User: Which surface of the target does the binder cover?

Model: A mostly helical face of small ribosomal subunit protein bS20 from a Planctomycetota bacterium, mixing charged, polar and hydrophobic side chains. The binder is a nanobody. All structures and binding outcomes here are computed predictions, with nothing measured in an assay.

User: These are the sequences, each numbered sequentially, without an antibody numbering scheme.

Target: MANSLQAKKRIRQNEKSRLRNKGAKSEIKTLTKKFHSMVESQDKAGAESAFQELSSCLDKAAKNNLYHRNNIARQKSTIAGLLAGLNG

Starting binder: QVQLQESGGGLVQAGGSLRLSCAASGNISSIKSMGWYRQAPGKERELVAGIFSHGITSYADSVKGRFTISRDNAKNTVYLQMNSLKPEDTAVYYCAVADDLLLYFPDYVDYWGQGTQVTVSS

Folding the sequences together gives this model.
């Protein structure tokens, strides 16, 4: 009974944080698909722009501990290799 | 729906080898990437090996040179050949399926196997 208002505040704050993190994870998904699509279509300039966007998003995710740093580092290595493979 | 069936786990002596298999069934036309996660007691799941579009592969540093992932598209089966096994490789190994490069992120794994135990004794 006594802490009902504090419990409701905590639930609301936790939900706000969860939605923010969900949004950041959704951005990673969107940018990952964008980058891969441009690589598949051999659009070097588009892939370079998407690579920069995605790398920035991944760096922010690593800084905020959104995902394990090792997984982020491995994806960054993979996308760098894909971009390098597009050179003419 | 996709169902994943792992096999090939077990107990092996250090320095030995095991080959894990993961067969996918169901609506498999949507499968883009497959791989193996593992989870040791008290640790988070980690992506051990993944195979992506066009045969691109990725390995955790701790298994490079010892593990090889391969895929038989006709059978929709992924394999993990594990050589030179160490006690540190002891874990439950989970087959995972995701949309291509998203396999790196457990939140975006679409399907998990039930897991197969690998135990490496010294």
């Amino acid at each position: 009974m006594a802490n009902s208002l504090q419990a409701k505040k905590r639930i609301r704050q936790n939900e706000k944080s969860r939605l923010r993190n969900k949004g950041a994870k959704s951005e990673i998904k969107t940018l990952t698909k964008k980058f891969h699509s441009m690589v598949e279509s051999q659009d070097k300039a588009g892939a370079e722009s998407a690579f920069q966007e995605l790398s920035s998003c991944l760096d922010k995710a690593a800084k905020n501990n959104l995902y394990h740093r090792n997984n982020i580092a491995r994806q960054k290595s993979t996308i760098a290799g894909l971009l390098a493979g597009l050179n003419g | 729906q996709v169902q994943l069936q792992e096999s090939g786990g077990g107990l092996v002596q250090a320095g030995g080898s095991l080959r894990l298999s993961c067969a996918a069934s169901g609506n498999i036309s949507s499968i883009k990437s497959m791989g193996w996660y593992r989870q040791a007691p008290g640790k988070e799941r980690e992506l051990v090996a993944g195979i992506f579009s066009h045969g691109i592969t990725s390995y955790a540093d701790s298994v490079k040179g010892r593990f090889t992932i391969s895929r038989d598209n006709a059978k929709n089966t992924v394999y993990l050949q594990m050589n030179s096994l160490k006690p540190e490789d002891t874990a439950v190994y989970y087959c995972a399926v995701a949309d291509d490069l998203l396999l790196y992120f457990p939140d975006y794994v679409d399907y998990w196997g039930q897991g197969t135990q690998v135990t490496v004794s010294s």

The starting binder is the first reference. One variant has arginine in place of its Ser58, in CDR2, and tryptophan in place of Tyr108, in CDR3. Is it predicted to bind less or more avidly?

Model: Ser58 hydrogen-bonds to target Arg74, while Tyr108 lies against target Lys25 and Lys29 and hydrogen-bonds to the backbone of Lys25 and Ser26. The prediction is less avidly, with no reliable pose. Arginine facing arginine may repel, though tryptophan's bulk could also matter.

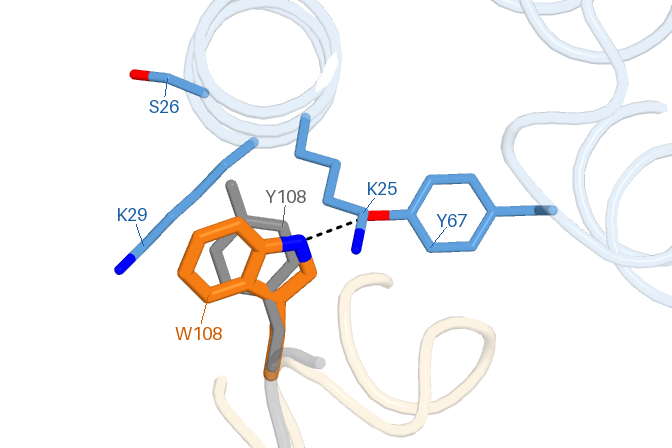
Tryptophan in place of Tyr108 near Lys25, Ser26 and Lys29, with the old side chain gray, the new one orange and target residues blue. Only one of the repeated predictions is pictured each time, with dashes for its possible hydrogen bonds; the description keeps to bonds found in a majority of the models.

User: In which direction do aspartate in place of Leu102 and tryptophan in place of Phe105, both in CDR3, push binding?

Model: Leu102 rests on target Lys29 and Thr32, and Phe105 on target Ile28, Leu58, Tyr67 and Gln75. Predicted binding goes downward, and the pose is uncertain. Burying a charge or crowding the phenylalanine's site could each be costly.

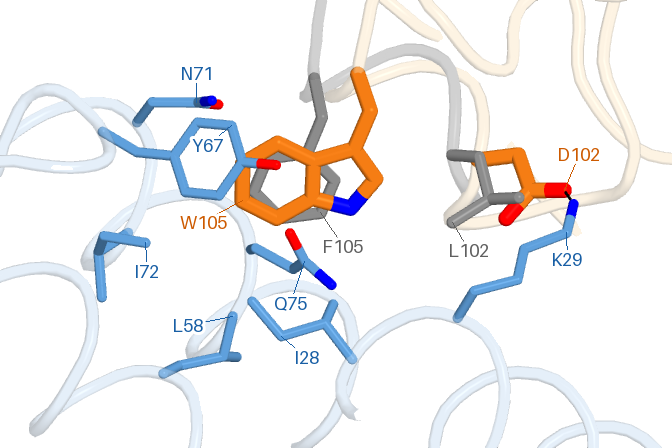
Aspartate in place of Leu102 and tryptophan in place of Phe105, near target Ile28, Lys29 and Tyr67.

User: Would phenylalanine in place of Tyr59, asparagine in place of Tyr104 and lysine in place of Phe105 strengthen the grip?

Model: Tyr59 in CDR2 grazes target Arg74. Tyr104 covers Arg74, Gln75 and Thr78, hydrogen-bonding to Thr78 and, through its backbone, Asn71; Phe105 sits beside it. No, the predicted grip is far weaker, with no dependable pose. Losing two neighbouring rings probably strips away much of CDR3's packing.

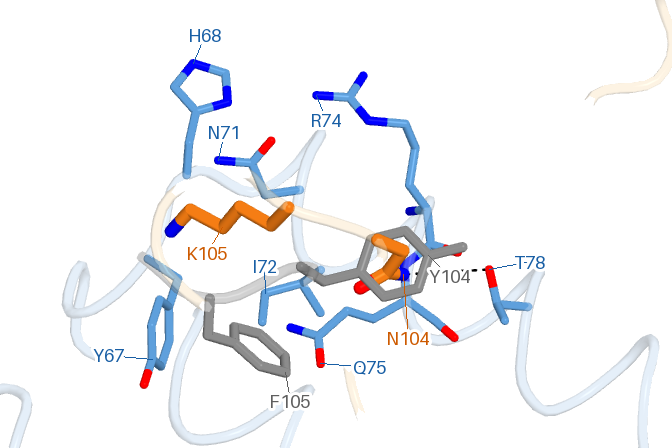
Asparagine in place of Tyr104 and lysine in place of Phe105, near Tyr67, Arg74, Gln75 and Thr78.

User: How is the favourability of binding affected by alanine in place of Tyr59 and leucine in place of Asp107?

Model: Tyr59 is marginal, whereas Asp107 in CDR3 touches target Tyr67 and forms a salt bridge with Lys25. Computed favourability goes down, and no convincing pose emerges. Leucine cannot pair with lysine's charge, a plausible cause, though alanine may contribute.

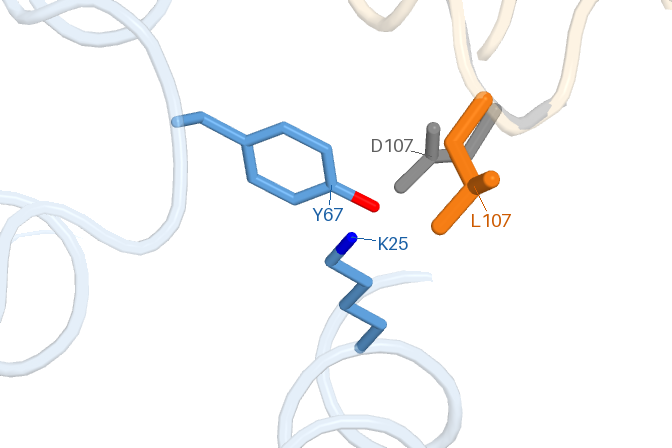
Leucine in place of Asp107 beside Lys25 and Tyr67, with the variant laid onto the earlier design's pose.

User: How do leucine in place of Asp100 and leucine in place of Pro106 alter recognition?

Model: In CDR3, Asp100 hydrogen-bonds to target His36 and Pro106 brushes Asn71. Predicted recognition is essentially unchanged. Leu100 lies against Lys33 and His36, and Leu106 makes no lasting contact. New packing may offset the lost hydrogen bond.

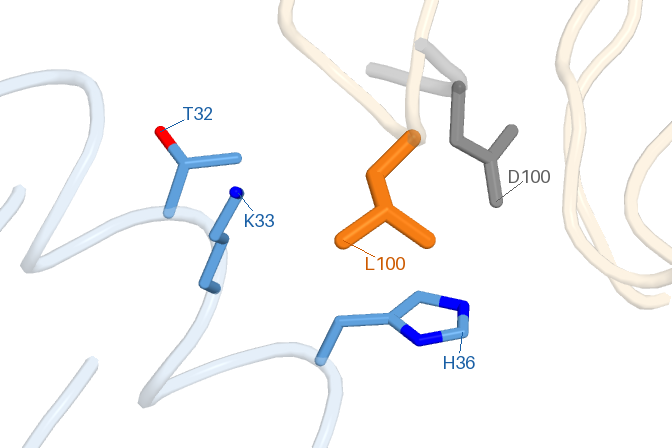
Leucine in place of Asp100, near Thr32, Lys33 and His36.

User: With alanine in place of Ser53, tyrosine in place of Phe105 and arginine in place of Tyr108, is binding less or more avid?

Model: Ser53 in CDR2 skims target His36, Phe105 occupies its largely hydrophobic site, and Tyr108 covers Lys25 and Lys29. It is predicted to be far less avid, without a trustworthy pose. Arginine between two lysines and a hydroxyl in a hydrophobic site are both suspects.

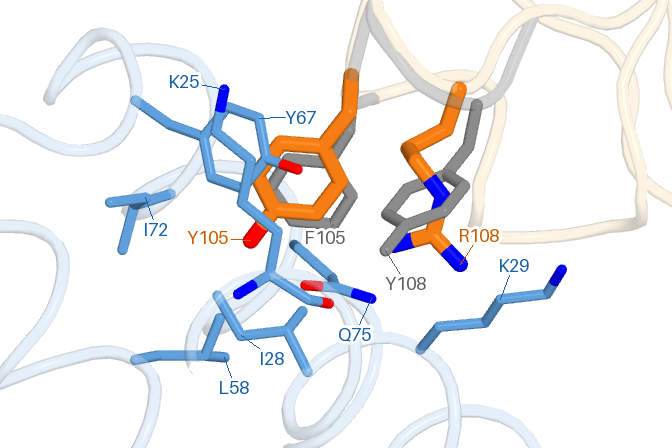
Tyrosine in place of Phe105 and arginine in place of Tyr108 near target Lys25, Ile28, Lys29 and Tyr67, laid onto the earlier design's pose.

User: Which way do isoleucine in place of Leu101 and glutamate in place of Asp107 push binding?

Model: Leu101 in CDR3 contacts target Thr32, His36 and Leu82, and Asp107 pairs with Lys25. Predicted binding stays about where it is. Ile101 touches Thr32 and Ile79; Glu107 keeps the salt bridge and hydrogen-bonds to Tyr67. Both preserve the original chemistry, which probably explains the tolerance.

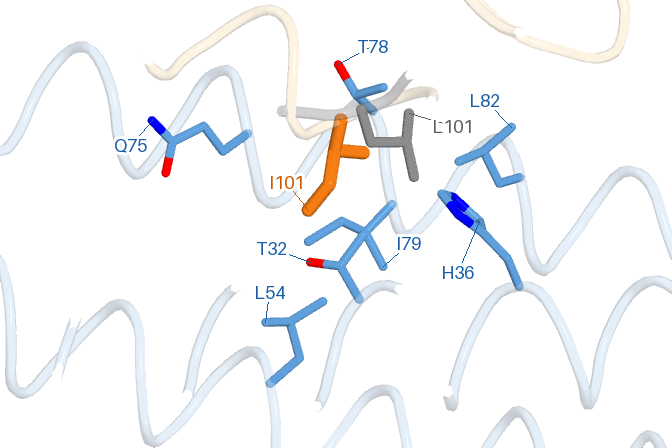
Isoleucine in place of Leu101, near Thr32, His36, Ile79 and Leu82.

User: Would alanine in place of Ser53, arginine in place of His54 and aspartate in place of Ser58 strengthen the grip?

Model: These CDR2 residues respectively skim target His36, hydrogen-bond to Glu40 and hydrogen-bond to Arg74. Yes, predicted binding strengthens, and this variant becomes the reference. Asp58 forms a salt bridge with Arg74, Arg54 lies on Leu82, and Ala53 just reaches Leu82. Binder Leu101 also gains a backbone hydrogen bond to target Gln75. The charge pairing may help, but no substitution is isolated.

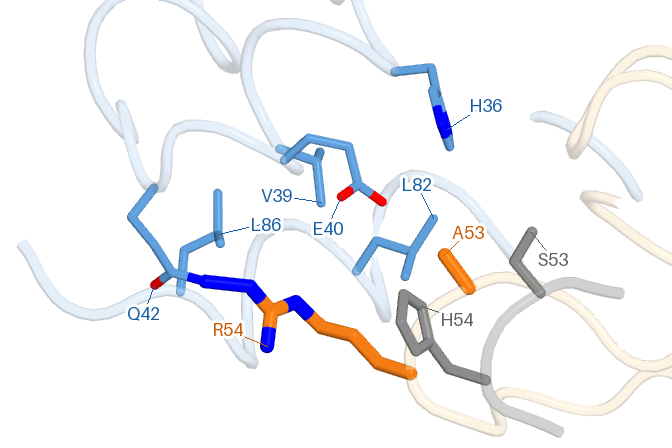
Arginine in place of His54 and alanine in place of Ser53, near His36, Glu40 and Leu82.

User: How do histidine in place of Ile56 and methionine in place of Leu101 affect favourability?

Model: Ile56 in CDR2 rests on target Leu82, and Leu101 now touches Phe35, Gln75, Thr78, Ile79 and Leu82. Computed favourability falls. His56 contacts Thr78 instead, while Met101 swaps Phe35 for Thr32. Less hydrophobic cover on Leu82 may be the cost.

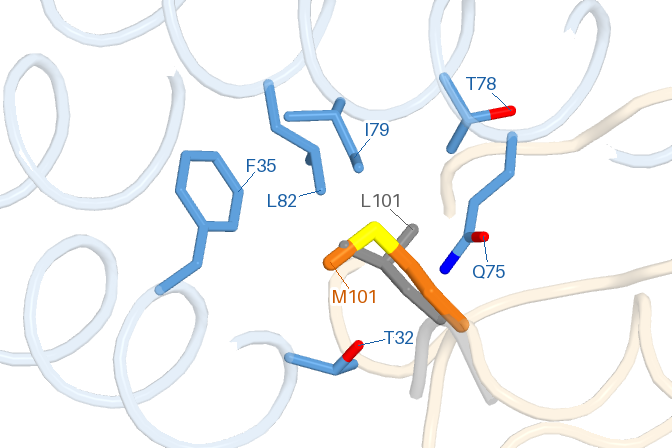
Methionine in place of Leu101, near Thr32, Phe35, Ile79 and Leu82.

User: How do serine in place of Ala53 and phenylalanine in place of Tyr108 alter recognition?

Model: Ala53 grazes target Leu82, and Tyr108 covers Lys25 and Lys29 while hydrogen-bonding to the target's backbone. Predicted recognition improves, making this the reference. Ser53 brushes His36 and Leu82, and Phe108 keeps both lysine contacts without the hydrogen bonds. The ring's fit against the lysines' carbon chains seems to matter more than the hydroxyl.

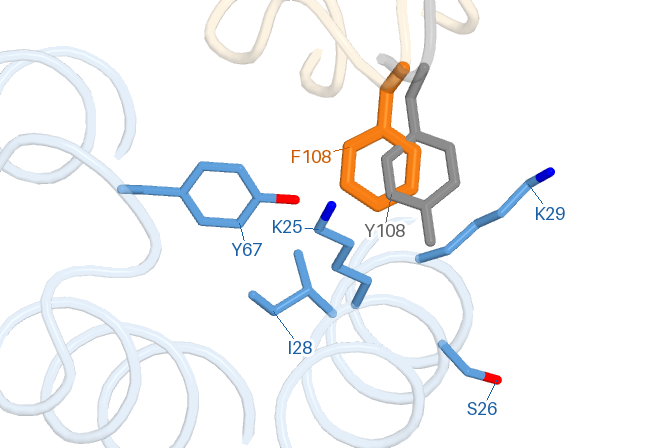
Phenylalanine in place of Tyr108, near Lys25, Ser26 and Lys29.

User: With threonine in place of the binder's Ile28 and tyrosine in place of Phe108, is binding less or more avid?

Model: That CDR1 isoleucine has no stable target contact, and Phe108 lies on Lys25 and Lys29. The prediction is far less avid. Thr28 also stays clear. Tyr108 regains a hydrogen bond to Lys25's backbone, but binder Phe105 loses target Asn71 and Ile72, and Leu101 loses its bond to Gln75. The hydroxyl may pull CDR3 out of position.

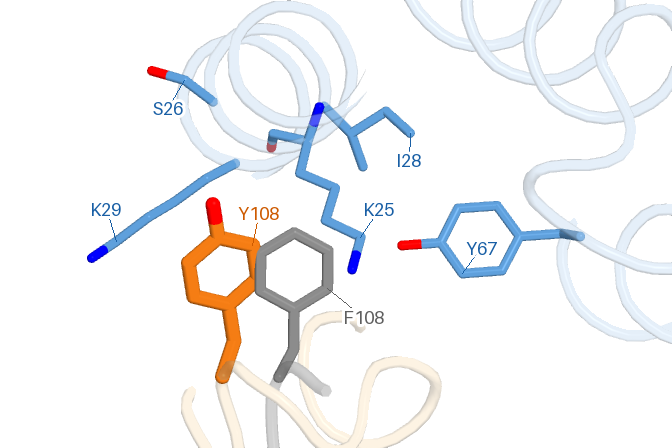
Tyrosine in place of Phe108, near Lys25, Ser26 and Lys29.

User: Which way do isoleucine in place of Lys32, isoleucine in place of Thr57 and tyrosine in place of Phe108 push binding?

Model: Neither binder Lys32 in CDR1 nor Thr57 in CDR2 holds a target contact; Phe108 covers the two lysines. Predicted binding goes sharply downward. Neither isoleucine engages the target, Tyr108 again bonds to Lys25's backbone, and the same Phe105 and Leu101 contacts vanish. The repetition points to tyrosine, without isolating it.

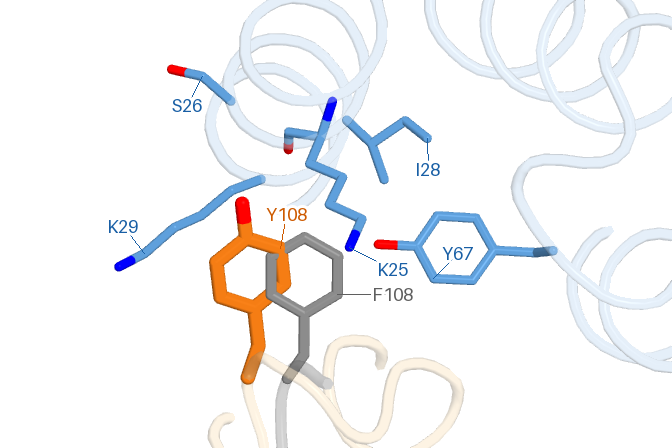
Tyrosine in place of Phe108, beside Lys25, Lys29 and Tyr67.

User: Would methionine in place of Arg54 and serine in place of Asp58 strengthen the grip?

Model: Arg54 lies on target Leu82, and Asp58 pairs with Arg74. No, the modelled grip weakens greatly. Met54 touches Val39, Glu40 and Leu82, Ser58 keeps a hydrogen bond to Arg74, and binder Leu101 slips off Thr78 and Ile79. These contacts do not clearly explain so large a drop.

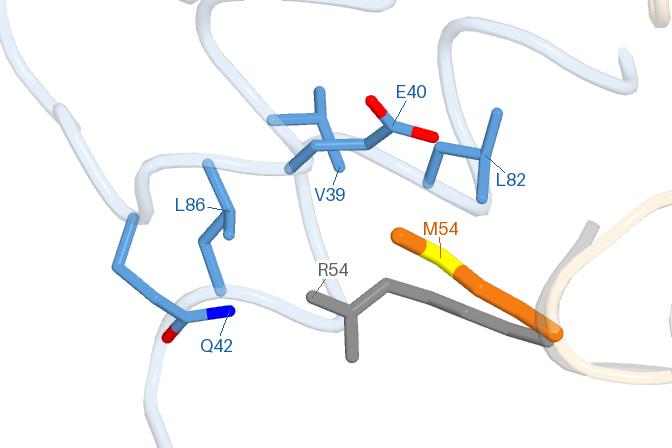
Methionine in place of Arg54, near Val39, Glu40 and Leu82.

User: How is favourability affected by histidine in place of Phe52, glutamine in place of Asp58 and leucine in place of Tyr104?

Model: Phe52 in CDR2 and Tyr104 both rest on target Thr78, and Asp58 pairs with Arg74. Computed favourability drops steeply. His52 moves to His36 and Leu82, Gln58 hydrogen-bonds to Thr78 and Arg74's backbone, and Leu104 keeps only Arg74 and Gln75. The binder's framework Leu47 also loses Arg74. Disrupted packing around Arg74 and Thr78 is a likely cause.

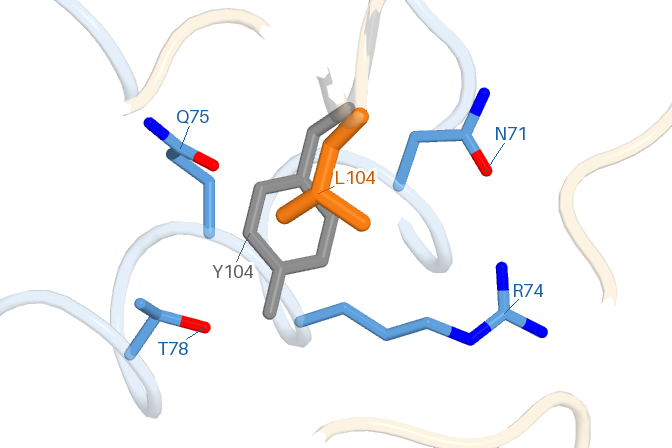
Leucine in place of Tyr104, near Asn71, Arg74, Gln75 and Thr78.

User: How do asparagine in place of Asp100 and glutamate in place of Asp107 alter recognition?

Model: Asp100 hydrogen-bonds to target His36, and Asp107 engages Lys25 and Tyr67. Predicted recognition improves, and this becomes the reference. Glu107 keeps the same partners, while Asn100 only brushes Lys29. Binder Lys32 and Ser53 now engage His36, and Lys32 forms a salt bridge with target Glu40. Removing the charge at position 100 may allow this rearrangement, though the two substitutions cannot be separated.

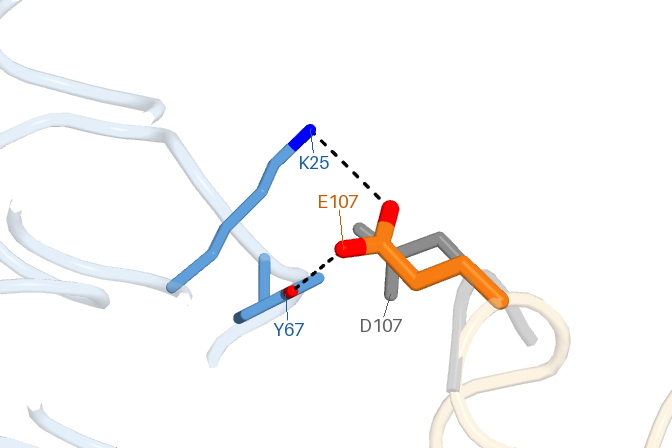
Glutamate in place of Asp107, beside Lys25 and Tyr67.

User: With alanine in place of Ile56, asparagine in place of Tyr59 and phenylalanine in place of Leu103, is binding less or more avid?

Model: Ile56 rests on target Leu82, while Tyr59 and CDR3's Leu103 merely graze Arg74 and Gln75 respectively. It is predicted to be much less avid. Asn59 makes a backbone hydrogen bond to Arg74 and Phe103 stays marginal, but Ala56 and binder Arg54 both lose Leu82. Uncovering that leucine probably contributes.

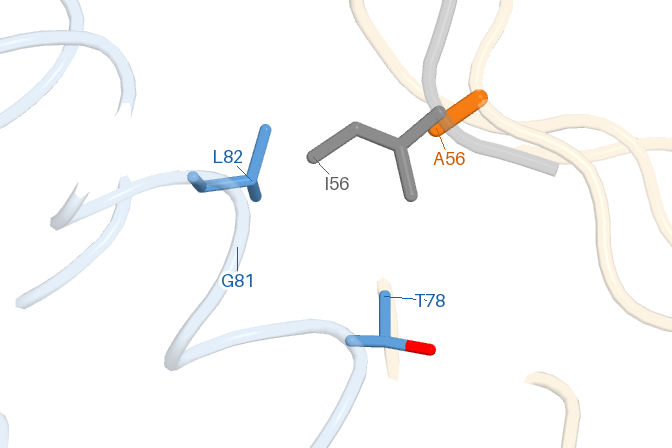
Alanine in place of Ile56, near Thr78, Gly81 and Leu82.

User: In which direction do alanine in place of Arg54 and tyrosine in place of Leu101 push binding?

Model: Both touch target Leu82, and Leu101 also contacts Thr32 and His36. Predicted binding goes downward. Ala54 reaches nothing consistently, and Tyr101 leaves Thr32 and Leu82, lying on His36 and hydrogen-bonding to Glu40. Binder Lys32 and Ser53 lose bonds to those residues, suggesting that the larger ring displaces them.

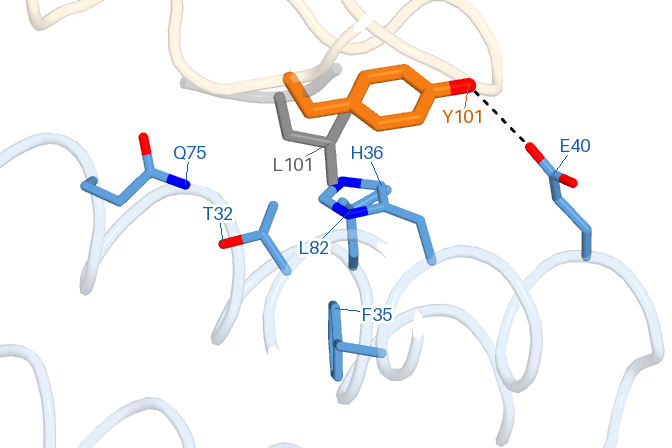
Tyrosine in place of Leu101, near Thr32, His36, Glu40 and Leu82.

User: Would histidine in place of Arg54 and serine in place of Asp58 strengthen the grip?

Model: Arg54 covers target Leu82, and Asp58 pairs with Arg74. No, predicted binding stays roughly level. His54 keeps Leu82, and Ser58 hydrogen-bonds to Arg74. The salt bridge therefore looks dispensable here, which casts suspicion on methionine in the earlier Ser58 variant, although its reference differs.

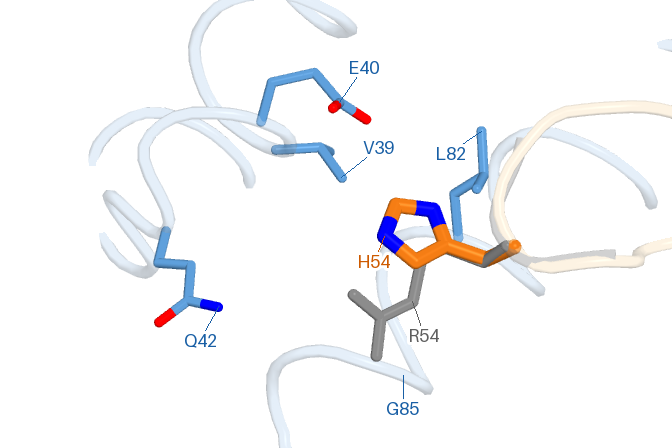
Histidine in place of Arg54, near Val39, Glu40 and Leu82.

User: Which design is best overall?

Model: The one carrying Arg54, Asp58, Asn100, Glu107 and Phe108. It is predicted to bind far better than the starting binder, with a confidently modelled interface.

Final binder: QVQLQESGGGLVQAGGSLRLSCAASGNISSIKSMGWYRQAPGKERELVAGIFSRGITDYADSVKGRFTISRDNAKNTVYLQMNSLKPEDTAVYYCAVADNLLLYFPEFVDYWGQGTQVTVSS

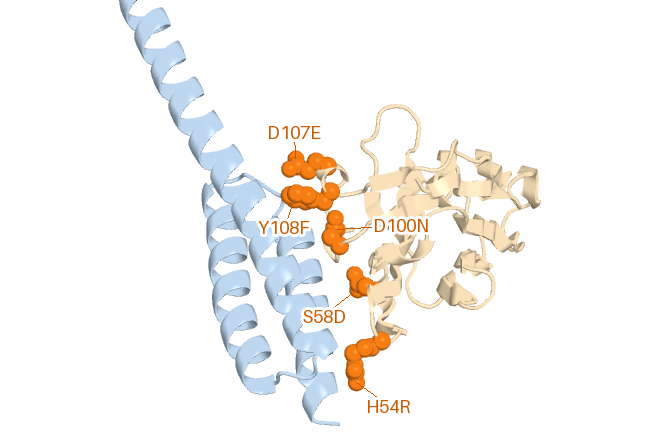
The whole final complex, with the target pale blue, the binder pale orange and side chains that differ from the start as orange spheres.

User: What does this target want from a binder?

Model: The predictions favor a hydrophobic CDR3 core: Leu101 and Leu102 around target Thr32, Tyr104 across Arg74, Gln75 and Thr78, and Phe105 against Tyr67 and Ile72. Target Lys25 suits an acid at binder position 107 and, with Lys29, a phenylalanine at 108. In CDR2, they favor Ile56 and arginine or histidine at 54 over target Leu82, with aspartate or serine at 58 facing Arg74. Position 100 need not be charged.

They argue against placing positive charge opposite the target's lysines or Arg74, replacing the rings at 104 and 105, putting tyrosine at 101 or back at 108, and uncovering Leu82. Because every variant combines substitutions, each single-position preference remains an inference.